Client: The target is the lactose-specific IIa component of the PTS system from Lactobacillales.

Target sequence: MSDTKKADTQRLMQLIVKSSKVTSLAMQSMKSALAGDLSSARELLDEAKAKGVEAHNIQTEMIQLEIKGEASSPTLLAVHAQDHFMNSHLLLEMVGIVVEQQKQMKALQERVIKLEQVGETHE

Starting nanobody: QVQLQESGGGLVQAGGSLRLSCKASGILLRYYLTTWYRQAPGKERELVALIAPDGFIATVDSVKGRFTISRDNVQNTVYLEMNNLKPEDTAVYYCNAHNEYGPSDYWGQGTQVTVSS

This is the structural model for those sequences.
Amino acid sequence: MSDTKKADTQRLMQLIVKSSKVTSLAMQSMKSALAGDLSSARELLDEAKAKGVEAHNIQTEMIQLEIKGEASSPTLLAVHAQDHFMNSHLLLEMVGIVVEQQKQMKALQERVIKLEQVGETHE
Amino acid sequence: QVQLQESGGGLVQAGGSLRLSCKASGILLRYYLTTWYRQAPGKERELVALIAPDGFIATVDSVKGRFTISRDNVQNTVYLEMNNLKPEDTAVYYCNAHNEYGPSDYWGQGTQVTVSS
């Protein structure tokens, strides 16, 4: 019966599409953070994480089918979908680190500005 | 201005063929994940086929062997070649372009495909 294969193909295509959206939102978050807009960066990162949960749920469902012995053999489509999924999740983690680093950089810059203003006043 | 324009829909007898086009302006589809969706009356929009920037192609099982997706980078157009059409293929077909590395997610207005028995 091909019903399991049919559902797997659609899940794999959905995994590609959802993973692509995670990547897009993560990249937008990173660009906002690098431009100094930390509030937009946080909002976009939260949105990317929410979309990432959707992608992860598809992956979990596929793992559960494999444990039950109901999964089809690996295909090139499955490998490609897994690549998109794993790349999107790695990028999501890396962007989280970048956003945190930019928060610390902004705080440091503000302290430097205050010190420079005090120095100019006393000089 | 970014625009996706679908064309090529129409009325066709069962067993017939149509070729849908999604022509883009303002973006280059070679950098976009381009997806055809369809929505039949009273149903949710569903995936039909996709083509990735690297040229990877996938189609859902219900249309495998009957539908082919392709991209012409010179014409900046993505095609959906539909053969051996069935009444259940009747739907509005939508083109979506999504850039994995940017904010862009664009939709066309849709083109009607009607397959009569």

Consultant: All structures and binding outcomes here are computed predictions, untested by experiment.

Client: What does L33M do? The binder's Leu33, in CDR1, rests against target Val17.

Consultant: Predicted binding is essentially unchanged, so the starting design remains the template. Methionine meets the same valine, and one greasy side chain seems to stand in for the other.

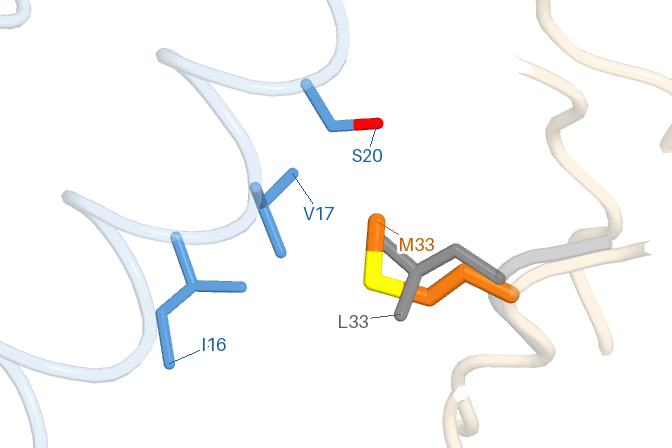
L33M near target Ile16, Val17 and Ser20, with the old side chain gray, the new one orange and target residues blue. Only one of the repeated predictions is pictured each time, with dashes for its possible hydrogen bonds; the text goes by what most predictions agree on, which may be fewer bonds.

Client: How about A52L, H98N, E100P and P103G? His98 hydrogen-bonds to target Ser20 and touches Lys21, while Glu100 bonds to target Ser20, Ser24 and His84. The binder's Ala52 and Pro103 make little contact.

Consultant: Predicted affinity rises, and this mutant becomes the template. Leu52 reaches target His80, Asn98 hydrogen-bonds to target Ser24, and Pro100 lies against target Ser20 and Thr23. The backbones of Gly102 and Gly103 bond to target Lys31 and Gln28 respectively, and Tyr101 gains target Asn87 and Leu91. CDR3 may be better seated, but no single edit can take the credit.

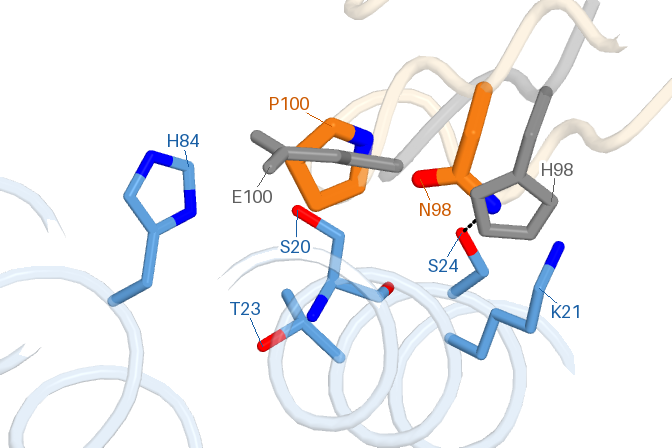
E100P and H98N beside target Ser20, Lys21, Thr23, Ser24 and His84.

Client: And L33I, at the leucine touching target Val17?

Consultant: Predicted affinity holds level, and leucine stays. Isoleucine only grazes target Ile16, Ser20 and His84, which suggests that close packing from this position contributes little.

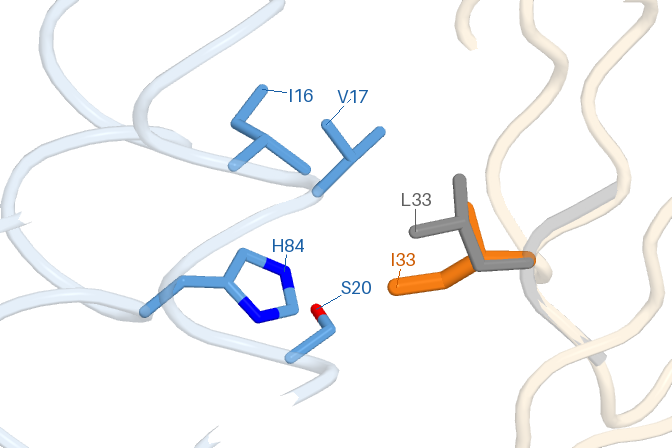
L33I among target Ile16, Val17, Ser20 and His84.

Client: What of L52A, F56L and G102E? In CDR2, Leu52 touches target His80, and Phe56 covers target Leu76, Leu77 and His80. The Gly102 backbone bonds to target Lys31.

Consultant: The combination is computed to be neutral and is not kept. Ala52 nearly loses target His80, whereas Leu56 and Glu102 retain their predecessors' partners, and the Ser104 backbone gains a bond to target Ser24. The edits could each be harmless, or a gain could be cancelling a loss.

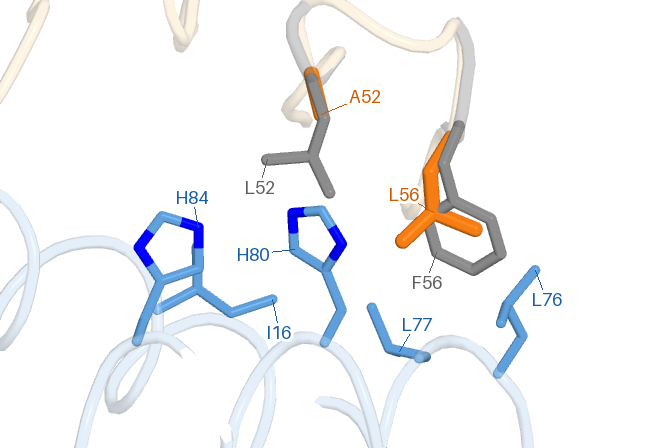
F56L and L52A near target Leu76, Leu77 and His80.

Client: Take D54Y, Y101I, S104T and D105Y. Asp54 and Ser104 only brush the target. Tyr101 touches target Thr23 and Leu91 and hydrogen-bonds to Asn87, and Asp105 forms a salt bridge with target Lys21.

Consultant: Predicted binding is reduced, so the template stands. Tyr54 contacts and hydrogen-bonds to target His80, but Ile101 and Thr104 make only faint contact. Tyr105 lies against target Lys21 with no charge to pair with it. Losing the polar interactions in CDR3 may outweigh what CDR2 gains.

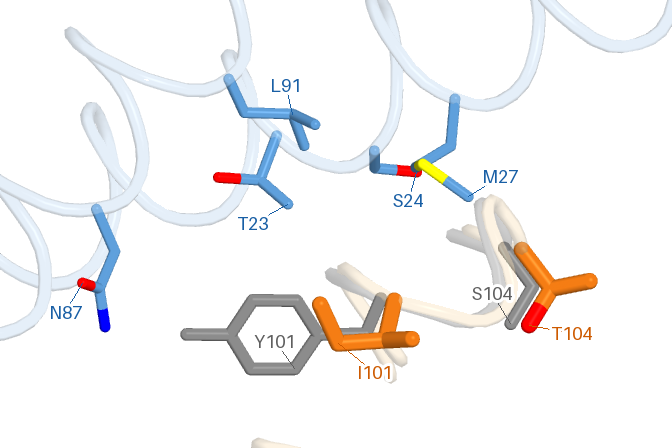
Y101I and S104T with target Thr23, Ser24, Met27, Asn87 and Leu91.

Client: What happens with N99Y? Asn99, in CDR3, just skims target Ser24.

Consultant: It is a predicted loss, and asparagine stays. Tyrosine skims the same serine, so the contacts do not explain the result. Perhaps the loop accommodates a bulky ring poorly.

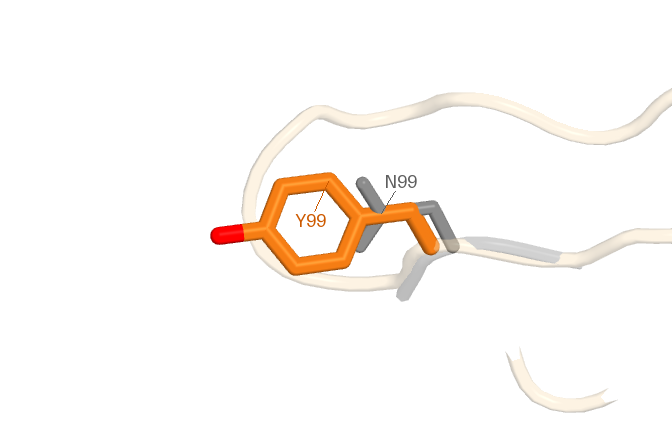
N99Y, with no target residue close enough to be drawn.

Client: And F56L alone, where phenylalanine covers target Leu76, Leu77 and His80?

Consultant: This edit is expected to enhance affinity, and it enters the template. Leucine keeps all three partners and may fit the two target leucines more comfortably than a rigid ring. That suggests L52A, G102E or both masked its benefit earlier.

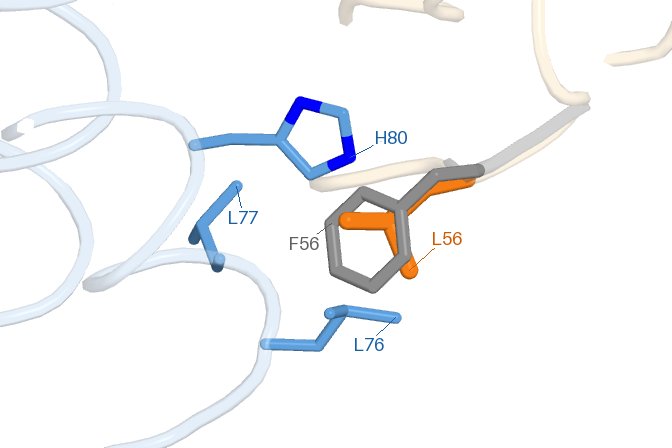
F56L against target Leu76, Leu77 and His80.

Client: How do D54Y, P100Q, Y101W and D105Y fare? Asp54 now hydrogen-bonds to target His80, and Pro100 touches target Ser20 and Thr23. Tyr101 engages target Thr23, Asn87 and Leu91, and Asp105 pairs with target Lys21.

Consultant: Predicted affinity falls, and none is carried forward. Gln100 adds hydrogen bonds to target Ser20 and His84, but Trp101 packs without bonding to target Asn87. Tyr54 has no stable contact, Tyr105 gives up the salt bridge, and Asn98 loses its bond to target Ser24. The new bonds apparently cannot repay those losses.

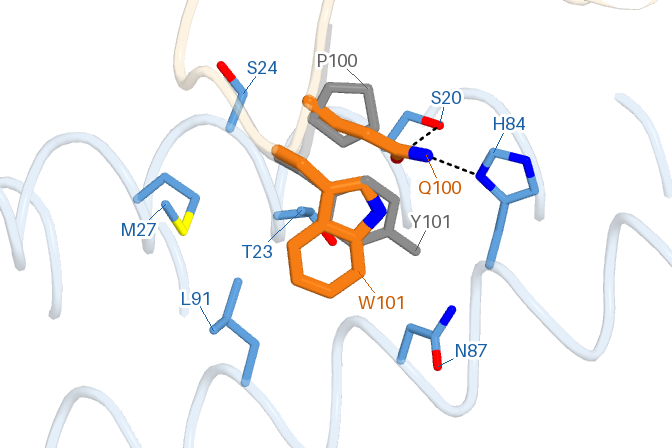
P100Q and Y101W near target Ser20, Thr23, His84, Asn87 and Leu91.

Client: What about A58L? Ala58, in CDR2, sits against target Met13 and Leu77.

Consultant: It is computed to be unfavorable, so alanine remains. Leucine touches the same pair, but Asp54 loses its bond to target His80, Leu56 leaves target Leu76, and Leu33 leaves target Ile16. Although new contacts form around target Ser20 and Lys21, the extra bulk probably pushes the binder out of a snug fit.

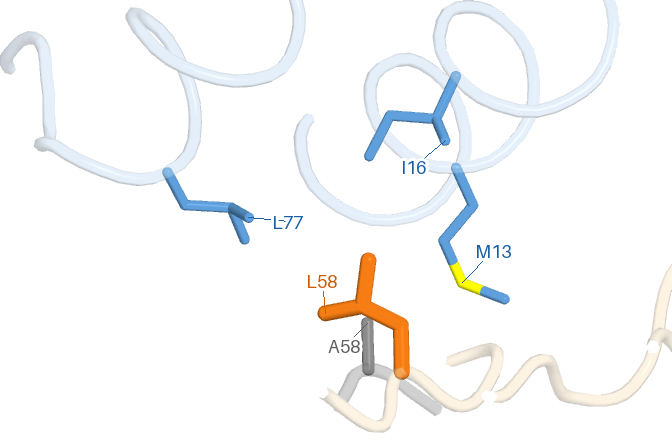
A58L beside target Met13, Ile16 and Leu77.

Client: And Y101L? The tyrosine lies on target Thr23 and Leu91 and bonds to Asn87.

Consultant: Predicted binding is about the same, and the template keeps tyrosine. Leucine loses the hydrogen bond and only brushes target Thr23, Met27 and Leu91. The tyrosine's contacts therefore seem less important than they look.

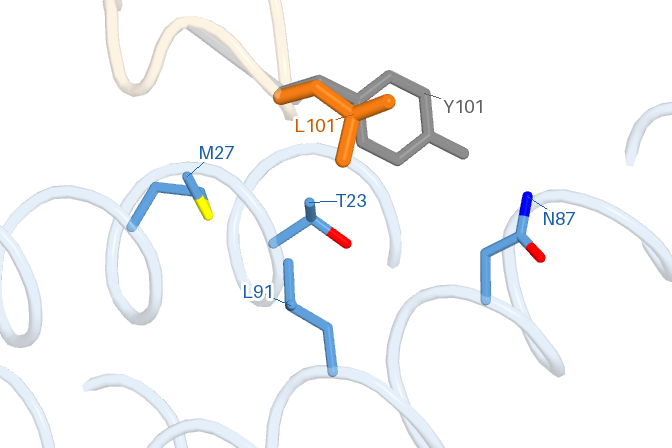
Y101L with target Thr23, Met27, Asn87 and Leu91.

Client: Consider T35F, L56H, A58K and D105Y. Thr35 grazes target Val17, Leu56 and Ala58 together cover target Met13, Leu76, Leu77 and His80, and Asp105 pairs with target Lys21.

Consultant: The predicted loss is large, and the mutant is dropped. No reliable binding arrangement emerges, so its contacts cannot be read. Forcing a long, charged lysine into a tight hydrophobic spot is a plausible cause, though the other edits may contribute.

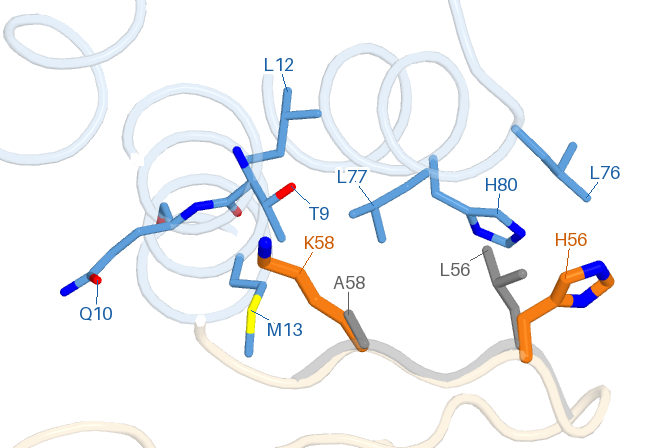
L56H and A58K, laid onto the earlier design's pose, near target Met13, Leu76, Leu77 and His80.

Client: What do N99G, P100I and G102E do? Asn99 skims target Ser24, Pro100 touches target Ser20 and Thr23, and the Gly102 backbone bonds to target Lys31.

Consultant: Predicted binding is improved, and all three join the template. Gly99 makes no lasting contact, Ile100 rests on target Thr23, and Glu102 keeps the backbone bond. No added contact accounts for the gain. Introducing glycine and removing proline may let the loop settle more easily.

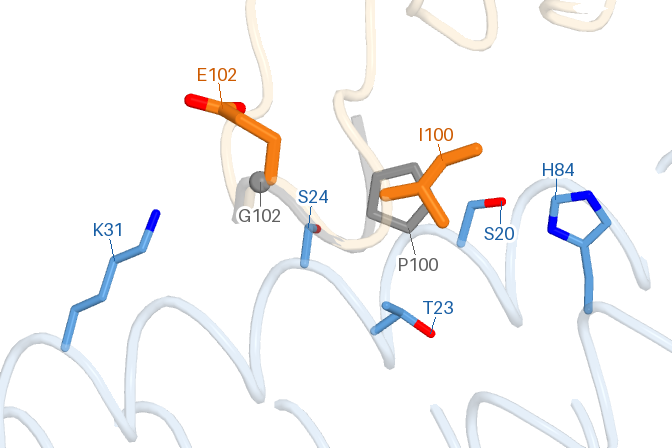
P100I and G102E near target Ser20, Thr23, Ser24 and Lys31.

Client: And N98K? Asn98 touches target Ser20 and hydrogen-bonds to Ser24.

Consultant: Predicted affinity falls sharply, so asparagine stays. Lysine lies against target Ser20 and Lys21 without the bond to Ser24, and the binder's Ile100 and Tyr101 both come off target Thr23. A long, positive side chain beside a target lysine probably disturbs the loop.

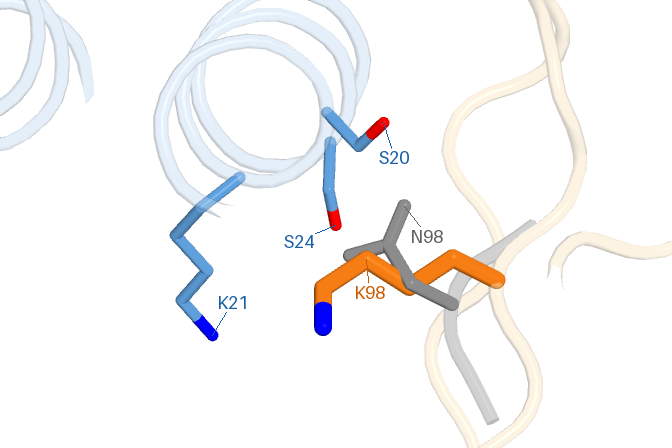
N98K beside target Ser20, Lys21 and Ser24.

Client: How about A58D, E102Q and G103T? Ala58 meets target Met13 and Leu77, and the other two positions make backbone bonds to target Lys31 and Gln28.

Consultant: These are expected to reduce affinity greatly and are not kept. The binder's placement is too uncertain to assign contacts. Burying aspartate against hydrophobic residues could be costly, as could restricting the backbone at binder position 103.

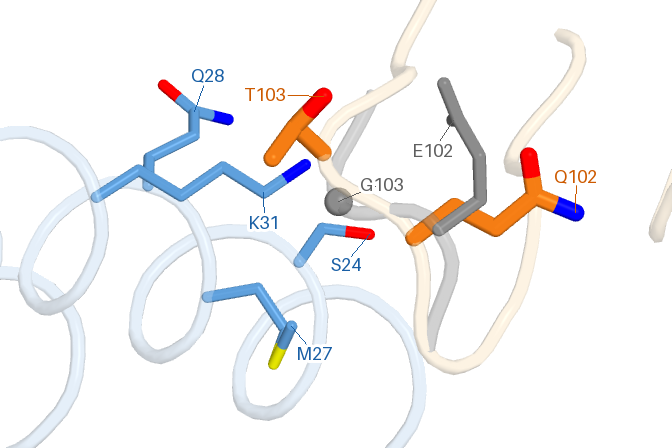
G103T and E102Q with target Ser24, Met27, Gln28 and Lys31.

Client: What of N98F, I100M and E102G? Asn98 bonds to target Ser24, Ile100 touches target Thr23, and the Glu102 backbone bonds to target Lys31.

Consultant: The mutant is computed to be strongly unfavorable, leaving the template as it is. Phe98 presses on target Ser20, Lys21 and Ser24 with no hydrogen bond, Met100 moves to target Ser20 and His84, and Gly102 makes only glancing contact. Given N98K, bulk at binder position 98 is a reasonable suspect, although it is not isolated here.

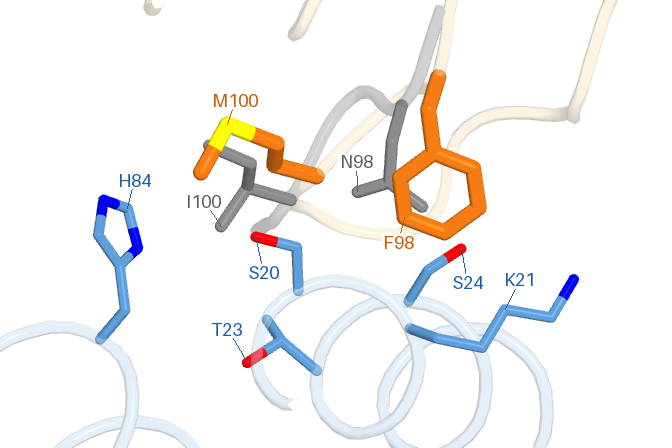
I100M and N98F among target Ser20, Lys21, Thr23, Ser24 and His84.

Client: And T59L? Thr59, in CDR2, lightly touches target Thr9 and Met13.

Consultant: No real change in affinity is predicted, and threonine is retained. Leucine touches the same residues just as lightly, so this position appears peripheral.

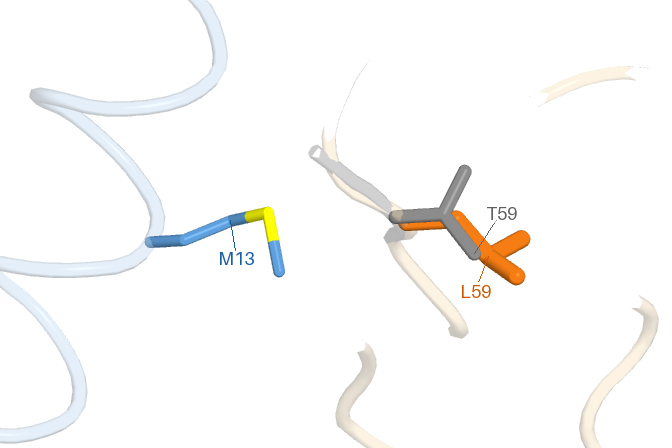
T59L near target Met13.

Client: What happens with L33Y, A58I, N98T and Y101R? Leu33 touches target Ile16 and Val17, and Ala58 meets target Met13 and Leu77. Asn98 engages target Ser20 and Ser24, and Tyr101 reaches target Thr23, Asn87 and Leu91.

Consultant: Predicted binding is greatly reduced, and the template stands. Tyr33 bonds to target His84 and Thr98 to target Lys21, but the bond to target Ser24 is gone and Arg101 makes little contact. Asp54 loses its bond to target His80, and Leu56 leaves both target leucines. This echoes A58L, so crowding at binder position 58 may be part of the cause.

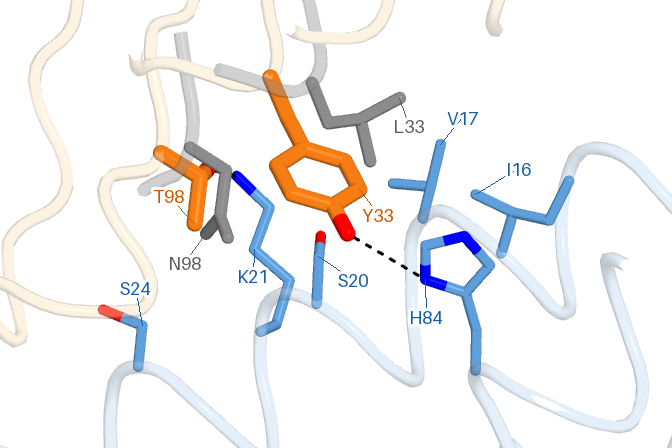
L33Y and N98T near target Ile16, Val17, Ser20, Lys21, Ser24 and His84.

Client: Which design comes out best overall?

Consultant: The template carrying A52L, F56L, H98N, N99G, E100I, G102E and P103G. Its predicted binding is far better than the starting nanobody's, and its interface is modelled with confidence.

Final sequence: QVQLQESGGGLVQAGGSLRLSCKASGILLRYYLTTWYRQAPGKERELVALILPDGLIATVDSVKGRFTISRDNVQNTVYLEMNNLKPEDTAVYYCNANGIYEGSDYWGQGTQVTVSS

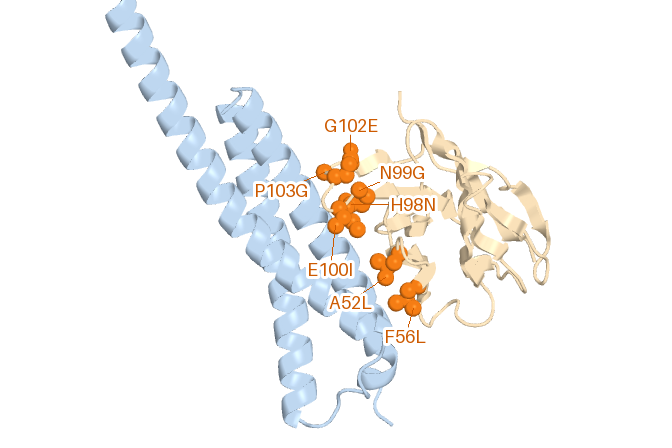
The whole final complex, with the target pale blue, the binder pale orange and side chains that differ from the start as orange spheres.

Client: So what does this target want from a binder?

Consultant: The predictions favor closely fitted aliphatic side chains over target Met13, Val17, Leu76, Leu77 and His80. On the binder, that means leucine over phenylalanine at 56 and a small alanine at 58, surrounded by Leu33, Leu47, Leu50, Leu52 and Val60.

Along the more polar stretch from target Ser20 to Lys31, they favor a compact, neutral Asn98 bonded to target Ser24, in a loop with Gly99, Ile100 and Gly103 that makes backbone bonds to target Gln28 and Lys31. Those residues arrive in groups, so their separate benefits are uncertain. Asp105 opposite target Lys21 also looks worth keeping, though it is never changed alone.

Binder position 33 tolerates methionine or isoleucine, and 59 and 101 tolerate leucine. The predictions argue against bulk at 58, lysine at 98 and tyrosine at 99, and less directly against charge at 58 or a phenylalanine at 98.